# Designing a minibinder for a LuxR-related regulator

The target is a LuxR C-terminal-related transcriptional regulator from Actinomycetes, possibly just one domain of it.

Target sequence: MLDALLSNIRKPPSALLDNLSAQDLQLWTLLATGMETGDIAHRMLVSERTAKRMVAALLHKLGVSNRIAAAALAGRYRLLDDVAEPGRIS

Starting binder: PSDRERLERIYDEIIDFFAEHPGEDEAEESLIRYLQEEVAQIKVSAEELSTVERIIEELEKKASGEVSDYDEAFALLNELEELLEQQ

Predicted structure:
């Protein structure tokens, strides 16, 4: 885990990392896979209203104007590819 | 619905736009029109009303191309949320 964080292969800007919680990263991956807000609410055990608020806040933190852009940004930073390379051990 | 319930719905509709439809011109135009109609009718605090009016102004600036992002509109939405929590 720590070694993956020290990796310099591809990194989001540090201001972005400072603003993202583990929950934000989970949400980002769900959005990037195309999951609807209702299903996100169920997955994260929150109300739909709370899920919408979380999505709105995440899109704003990422500096993107829509969910398609959020998915594209996740691919750019290899957010989805991290599942294939979970740290140093897969 | 009471004026308080209408204000809560205003907040929810703005959140829904940012969660589901940001950057979509028709959804943005529809939101602006809805907000304009609501602020003309509801009787809420001057601070609550002013905050919604400022959100409308920032959305209009985005729609016209005067600004390129939703930063100020989103900051104002956070202010509206705080006002609603104060009851």
């Amino acid at each position: 885990m720590l070694d993956a964080l020290l990796s310099n292969i591809r990194k989001p800007p540090s201001a972005l990392l400072d603003n993202l919680s583990a929950q934000d990263l989970q949400l980002w991956t769900l959005l990037a896979t195309g999951m609807e807000t209702g299903d996100i609410a169920h997955r994260m055990l929150v109300s739909e209203r709370t899920a919408k608020r979380m999505v709105a806040a995440l899109l704003h933190k990422l500096g993107v104007s829509n969910r398609i852009a959020a998915a594209a940004l996740a691919g750019r930073y290899r957010l989805l590819d991290d599942v294939a390379e979970p740290g140093r051990i897969s | 619905p009471s004026d308080r319930e209408r204000l809560e719905r205003i907040y929810d509709e703005i959140i829904d736009f940012f969660a589901e439809h940001p950057g979509e011109d028709e959804a943005e135009e529809s939101l602006i029109r809805y907000l304009q109609e609501e602020v003309a009718q509801i009787k809420v605090s001057a601070e609550e009303l002013s905050t919604v009016e400022r959100i409308i102004e920032e959305l209009e600036k985005k729609a016209s191309g005067e600004v390129s992002d939703y930063d100020e509109a989103f900051a104002l939405l956070n202010e509206l949320e705080e006002l609603l929590e104060q009851q």

All structures and binding outcomes here are computed, and none has been checked by experiment.

## Aspartate 12 to arginine, phenylalanine 74 to glutamate, glutamate 81 to arginine

Q: The binder's Asp12 and Glu81 form salt bridges with the target's Arg49 and Arg53, while Phe74 rests on its Ala56, Ala57 and His60. What follows from changing all three?

A: The design is predicted to bind much more weakly, with no reliable pose. It probably sets arginines against arginines and puts charge on a largely nonpolar patch.

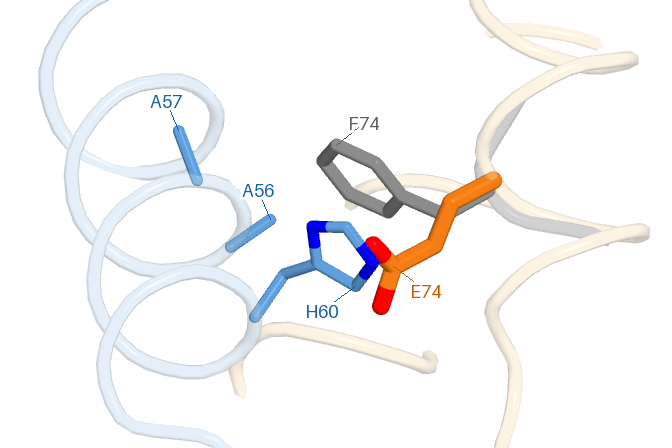
Phenylalanine 74 to glutamate, overlaid on the parent's pose near Ala56, Ala57 and His60, with the old side chain gray, the new orange and target residues blue. In every panel, a dashed line is a polar contact in that particular model; the text goes by what most predictions agree on, which may be fewer bonds.

## Aspartate 12 to tyrosine, aspartate 16 to glutamate, aspartate 71 to glutamate

Q: These aspartates make polar contacts with the target's Arg49, Lys52 and His60, respectively. How do longer side chains fare?

A: Predicted binding is weaker, and the placement uncertain. Tyrosine removes a charge, and the glutamates may overreach their partners.

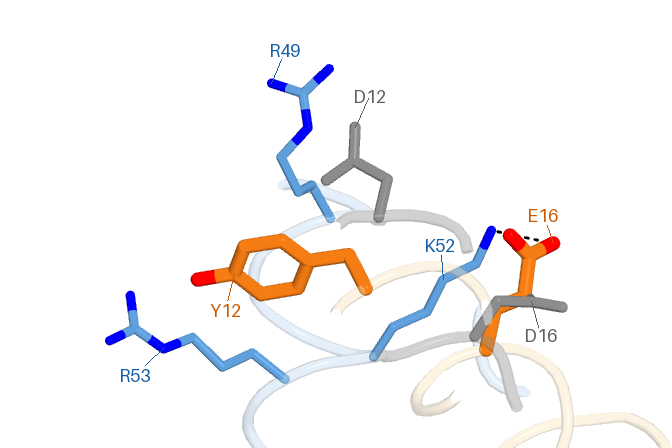
Aspartate 12 to tyrosine and aspartate 16 to glutamate, beside target Arg49, Lys52 and Arg53.

## Tyrosine 11 to glycine

Q: Tyr11, in the binder's first helix, grazes the target's Arg49 and Arg53. What happens without its ring?

A: Predicted binding is about the same, and the parent stays. Gly11 makes no lasting contact, and binder Glu8 loses its salt bridge to Arg49. Neither interaction seems essential here.

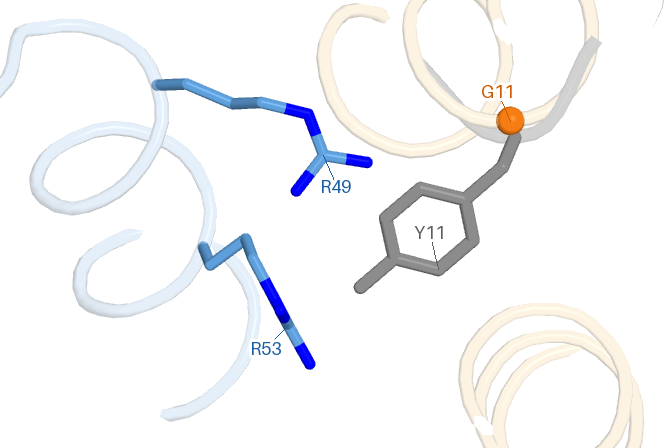
Tyrosine 11 to glycine, near target Arg49 and Arg53.

## Aspartate 12 to glutamate, isoleucine 15 to glutamine, proline 22 to histidine

Q: Asp12 pairs with the target's Arg49, Ile15 lies against its Lys52 and Arg53, and Pro22 meets its loop residues Ser65 and Asn66. What do these replacements do?

A: The design is predicted to bind more weakly and finds no dependable pose. Polar glutamine may be a poor match for the hydrocarbon stems of Lys52 and Arg53.

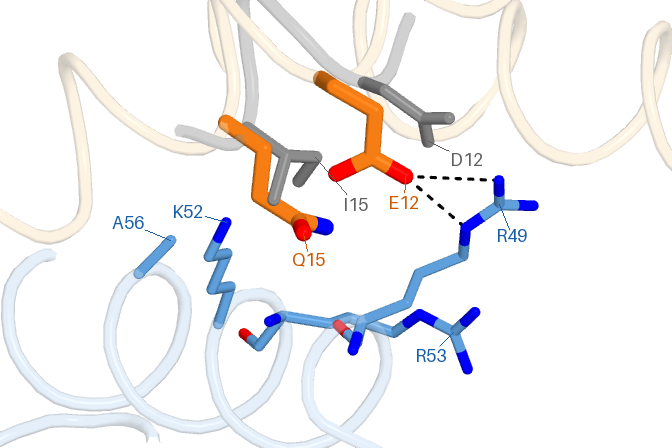
Isoleucine 15 to glutamine and aspartate 12 to glutamate, facing target Arg49, Lys52 and Arg53.

## Isoleucine 15 to serine, glycine 23 to valine, phenylalanine 74 to histidine

Q: Ile15 and Phe74 cover the target helix around Arg53 and Ala56, while Gly23 brushes the target's Ser65. How does this combination fare?

A: Predicted binding is far weaker, with the pose unresolved. Making two hydrophobic contacts smaller and more polar is a plausible cause.

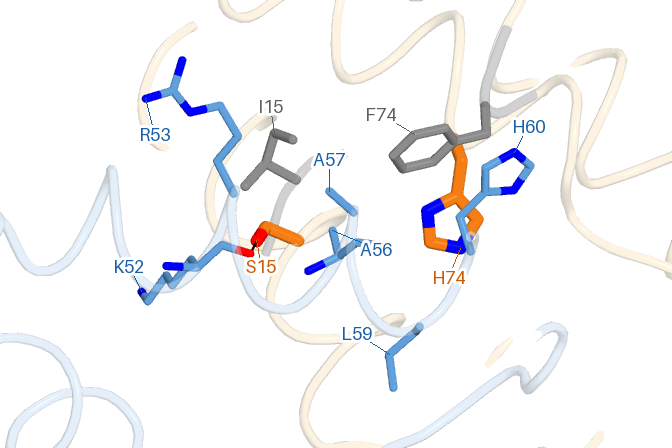
Phenylalanine 74 to histidine and isoleucine 15 to serine, along target Lys52, Arg53, Ala56 and His60.

## Glutamate 20 to asparagine, glutamine 41 to arginine, phenylalanine 74 to tyrosine

Q: Glu20 bonds to the target's Thr37 and Arg67, close to its negative Glu36. Gln41 has no steady partner, and Phe74 covers the target's Ala56, Ala57 and His60. What is the result?

A: The design is predicted to bind much more tightly and becomes the parent. Asn20 hydrogen-bonds to Arg67, Tyr74 covers the same patch, and Arg41 stays unengaged. Binder Asp16, Tyr70 and Asp71 gain packing against Lys52, Ser65 and His60, respectively. Less repulsion from Glu36 may help, but no single substitution can be credited.

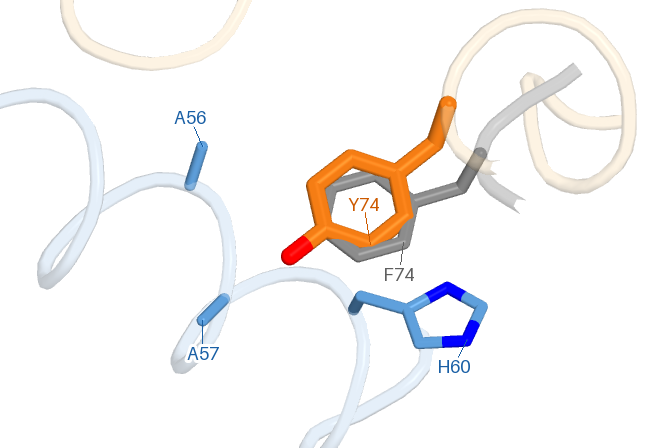
Phenylalanine 74 to tyrosine, over target Ala56, Ala57 and His60.

## Asparagine 20 to glutamate, histidine 21 to asparagine, proline 22 to glutamate

Q: Asn20 bonds to the target's Arg67. His21 bonds to the backbone of its Ser65 and leans on Asn66, which Pro22 skims along with Ile68. What does reworking this stretch do?

A: Much weaker binding is predicted. Glu20 regains Thr37 and the Arg67 salt bridge, and Glu22 reaches Ser65, but Asn21 and binder Tyr70 lose their holds on the target's loop. Those losses may outweigh the gains.

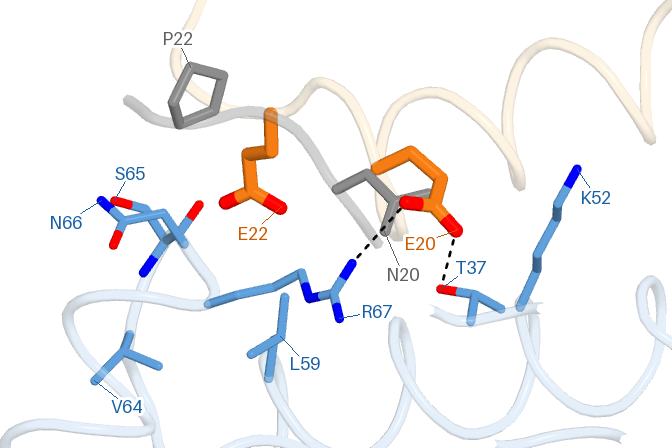
Asparagine 20 to glutamate and proline 22 to glutamate, near target Thr37, Ser65, Asn66 and Arg67.

## Asparagine 20 to isoleucine

Q: Asn20 hydrogen-bonds to the target's Arg67. What if it becomes hydrophobic?

A: The design is predicted to bind far more weakly, without a trustworthy pose. This lone substitution suggests that the site needs a hydrogen-bonding side chain, or dislikes a branched, nonpolar one.

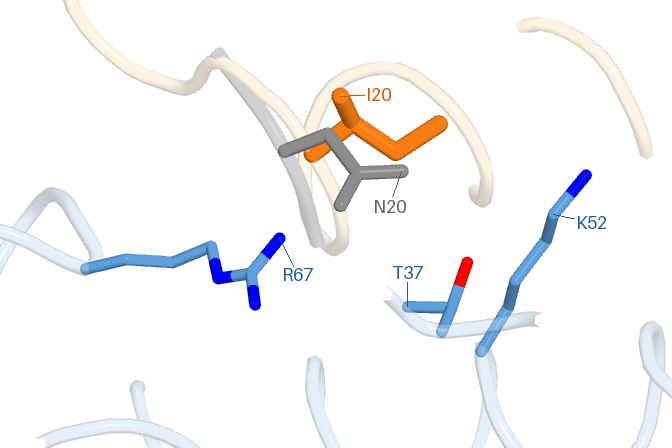
Asparagine 20 to isoleucine, beside target Thr37, Lys52 and Arg67.

## Aspartate 12 to histidine, phenylalanine 18 to isoleucine, tyrosine 70 to lysine

Q: Asp12 pairs with the target's Arg49, Phe18 grazes its Ala56 and Leu59, and Tyr70 rests on its Ser65. How do the substitutions play out?

A: Predicted binding falls sharply, and no clear pose emerges. Losing an acid and adding a lysine probably suits this positive surface poorly.

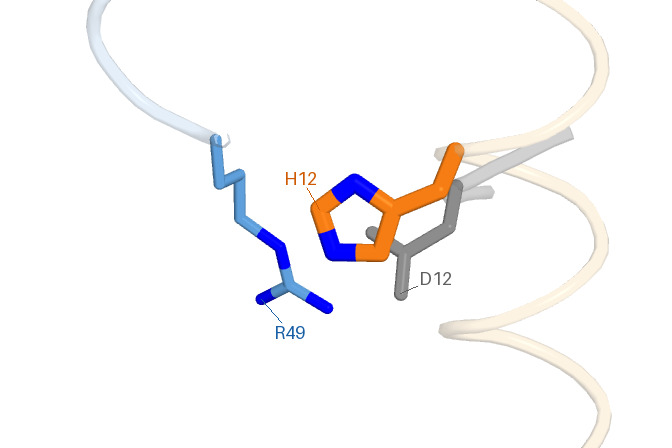
Aspartate 12 to histidine, overlaid on the parent's pose at target Arg49.

## Proline 22 to glycine

Q: Pro22, in the loop after the binder's first helix, lightly touches the target's Asn66 and Ile68. What does a flexible residue do here?

A: This design is predicted to bind more tightly and takes over as parent. Gly22 only brushes Ser65 and Asn66, while binder Ile15 gains contact with the target's Ala56. A freer loop may let the helix settle closer.

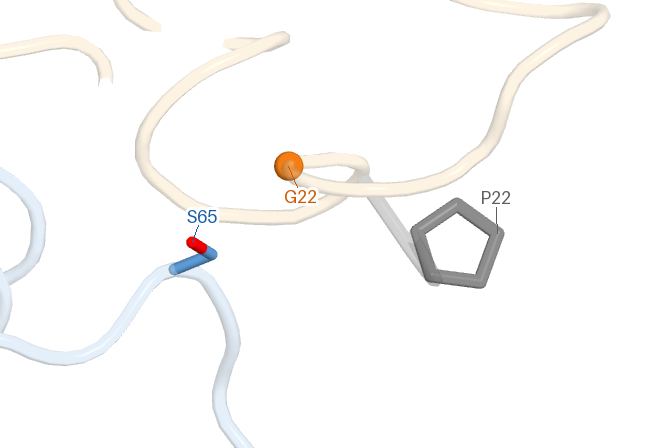
Proline 22 to glycine near target Ser65, with the old binder overlaid on the new pose.

## Tyrosine 11 to isoleucine, aspartate 16 to methionine, tyrosine 70 to phenylalanine

Q: Tyr11 now lies on the target's Arg49 and hydrogen-bonds to Arg53. Asp16 pairs with its Lys52, and Tyr70 meets its Ser65. What do nonpolar replacements bring?

A: Binding is predicted to be much weaker, with the placement in doubt. Since Tyr11 was dispensable in an earlier parent, the lost Lys52 salt bridge is a likelier suspect.

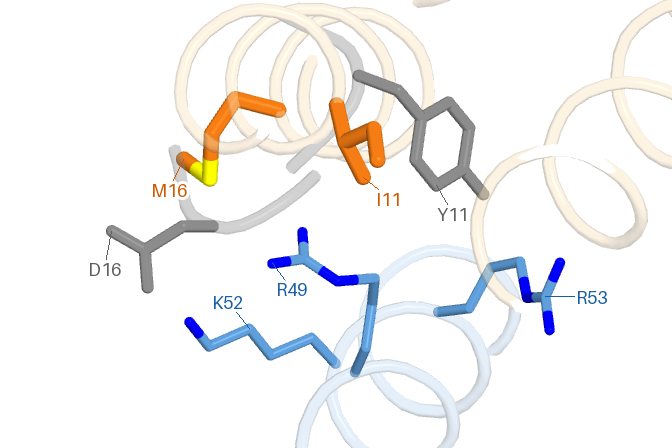
Tyrosine 11 to isoleucine and aspartate 16 to methionine, by target Arg49, Lys52 and Arg53.

## Isoleucine 15 to valine, alanine 19 to proline, glutamate 81 to glutamine

Q: Ile15 contacts the target's Lys52, Arg53 and Ala56, Ala19 nestles against its Lys52 and Val55, and Glu81 pairs with Arg53. What happens when all three change?

A: The design is predicted to bind much more weakly and has no convincing pose. Proline likely distorts the first helix, and glutamine cannot form a salt bridge.

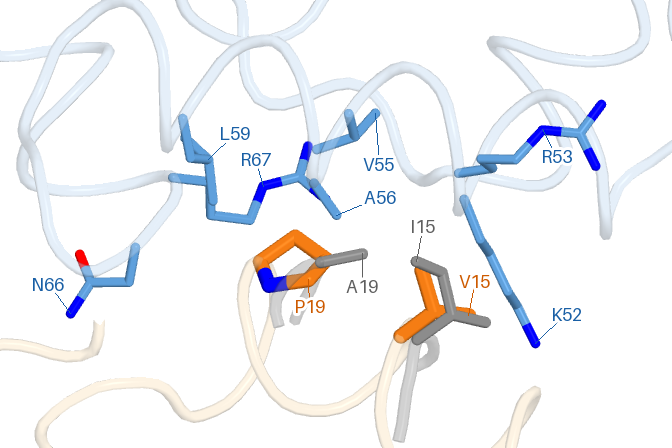
Alanine 19 to proline and isoleucine 15 to valine, against target Lys52, Arg53, Val55 and Ala56.

## Aspartate 12 to glutamate, alanine 19 to aspartate, glycine 22 to proline

Q: Asp12 engages the target's Arg49, Ala19 its Lys52 and Val55, and Gly22 skims its Ser65 and Asn66. Where does this set lead?

A: Far weaker binding is predicted, with no settled pose. Aspartate may crowd nonpolar Val55, and proline undoes an earlier gain.

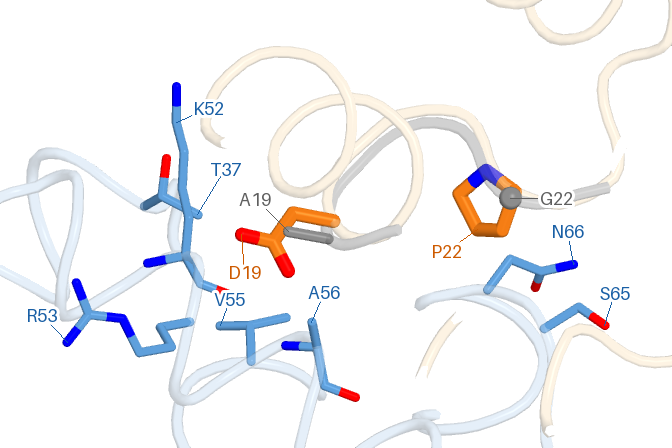
Alanine 19 to aspartate and glycine 22 to proline, overlaid on the parent's pose near target Lys52, Val55, Ser65 and Asn66.

## Phenylalanine 18 to leucine, alanine 19 to glycine, leucine 84 to alanine

Q: Phe18 grazes the target's Ala56, Leu59 and Ser65, Ala19 sits on its Lys52 and Val55, and Leu84 brushes its Arg49. What does trimming them do?

A: Predicted binding weakens greatly, and the pose is unreliable. Glycine may both loosen the helix and leave a gap at Val55.

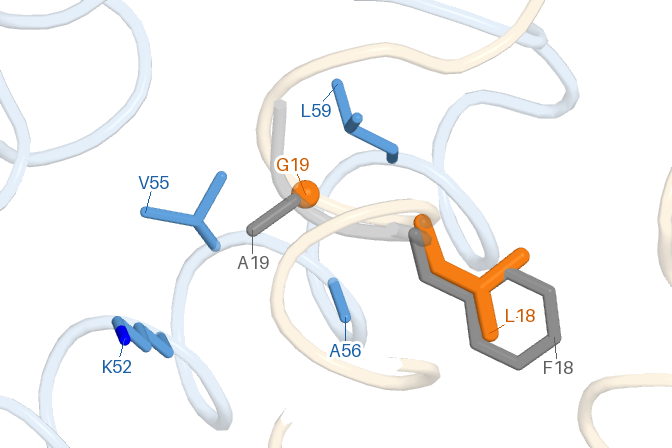
Alanine 19 to glycine and phenylalanine 18 to leucine, near target Lys52, Val55, Ala56 and Leu59.

## Isoleucine 15 to valine, phenylalanine 18 to leucine, leucine 77 to phenylalanine

Q: Ile15 lies on the target's Lys52, Arg53 and Ala56, Phe18 makes only glancing contacts, and Leu77 makes no steady ones. How does this hydrophobic reshuffle fare?

A: The design is predicted to bind more tightly and is carried forward. Val15 keeps Lys52 and Arg53 but loses Ala56, Leu18 remains peripheral, and Phe77 has no regular target partner. These contacts don't explain the gain. Val15 and Leu18 are tolerated here, so their earlier companions probably caused those designs' losses.

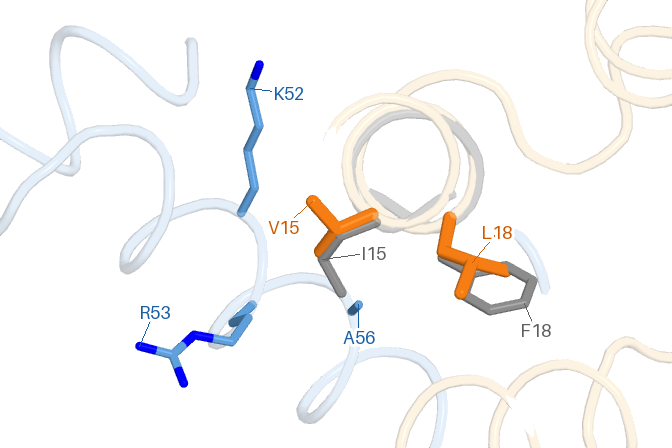
Isoleucine 15 to valine and phenylalanine 18 to leucine, facing target Lys52, Arg53 and Ala56.

## Tyrosine 11 to phenylalanine, leucine 18 to phenylalanine, tyrosine 74 to leucine

Q: Tyr11 rests on the target's Arg49, Leu18 skims its Ala56, Leu59 and Ser65, and Tyr74 covers its Ala56, Ala57 and His60. What comes of moving the rings around?

A: Much weaker binding is predicted, with no secure placement. Leu74 may cover the patch too poorly, or Phe18 may crowd the binder's new Phe77.

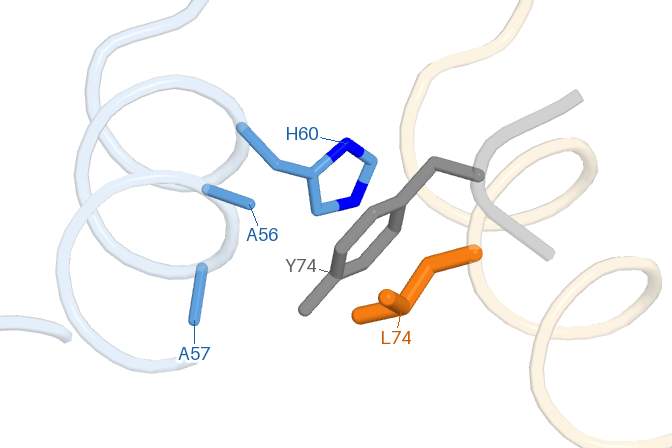
Tyrosine 74 to leucine, overlaid on the parent's pose at target Ala56, Ala57 and His60.

## The final design and what the target wants

The best design carries Val15, Leu18, Asn20, Gly22, Arg41, Tyr74 and Phe77. It is predicted to bind much more tightly than the starting binder, through a confidently modelled interface.

Final binder: PSDRERLERIYDEIVDFLANHGGEDEAEESLIRYLQEEVARIKVSAEELSTVERIIEELEKKASGEVSDYDEAYALFNELEELLEQQ

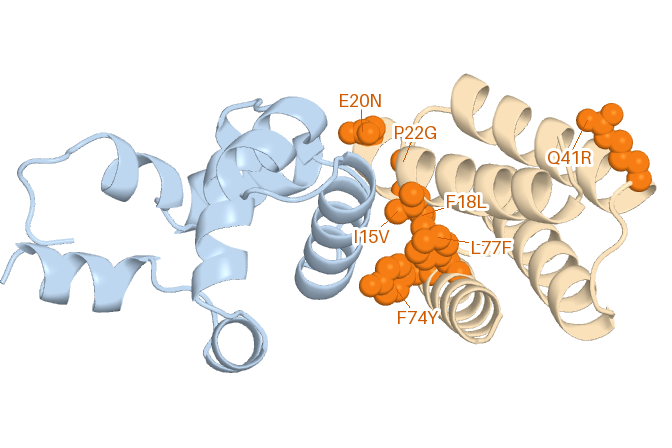
The final complex, with the target pale blue, the binder pale orange and side chains that differ from the start as orange spheres.

The predictions favor acids facing the target's positive residues: binder Glu8 and Asp12 at Arg49, Asp16 at Lys52, and Glu81 at Arg53. Between them, they favor compact hydrophobic residues, with Val15 on Lys52 and Arg53 and Ala19 on Lys52 and Val55. The target's patch of Ala56, Ala57 and His60 suits a tyrosine or phenylalanine at binder position 74, with Asp71 hydrogen-bonding to His60.

At the target's loop, the models prefer neutral, polar Asn20 against Arg67, Tyr70 on Ser65, and flexible Gly22, whose backbone bonds to Asn66 in the final design.

They argue against replacing the binder's Asp12, Asp16, Ala19 or Glu81, making position 15 polar, putting isoleucine at 20, or giving up the six-membered ring at 74. Apart from isoleucine at 20, these warnings rest on combined substitutions, so the individual blame is inferred.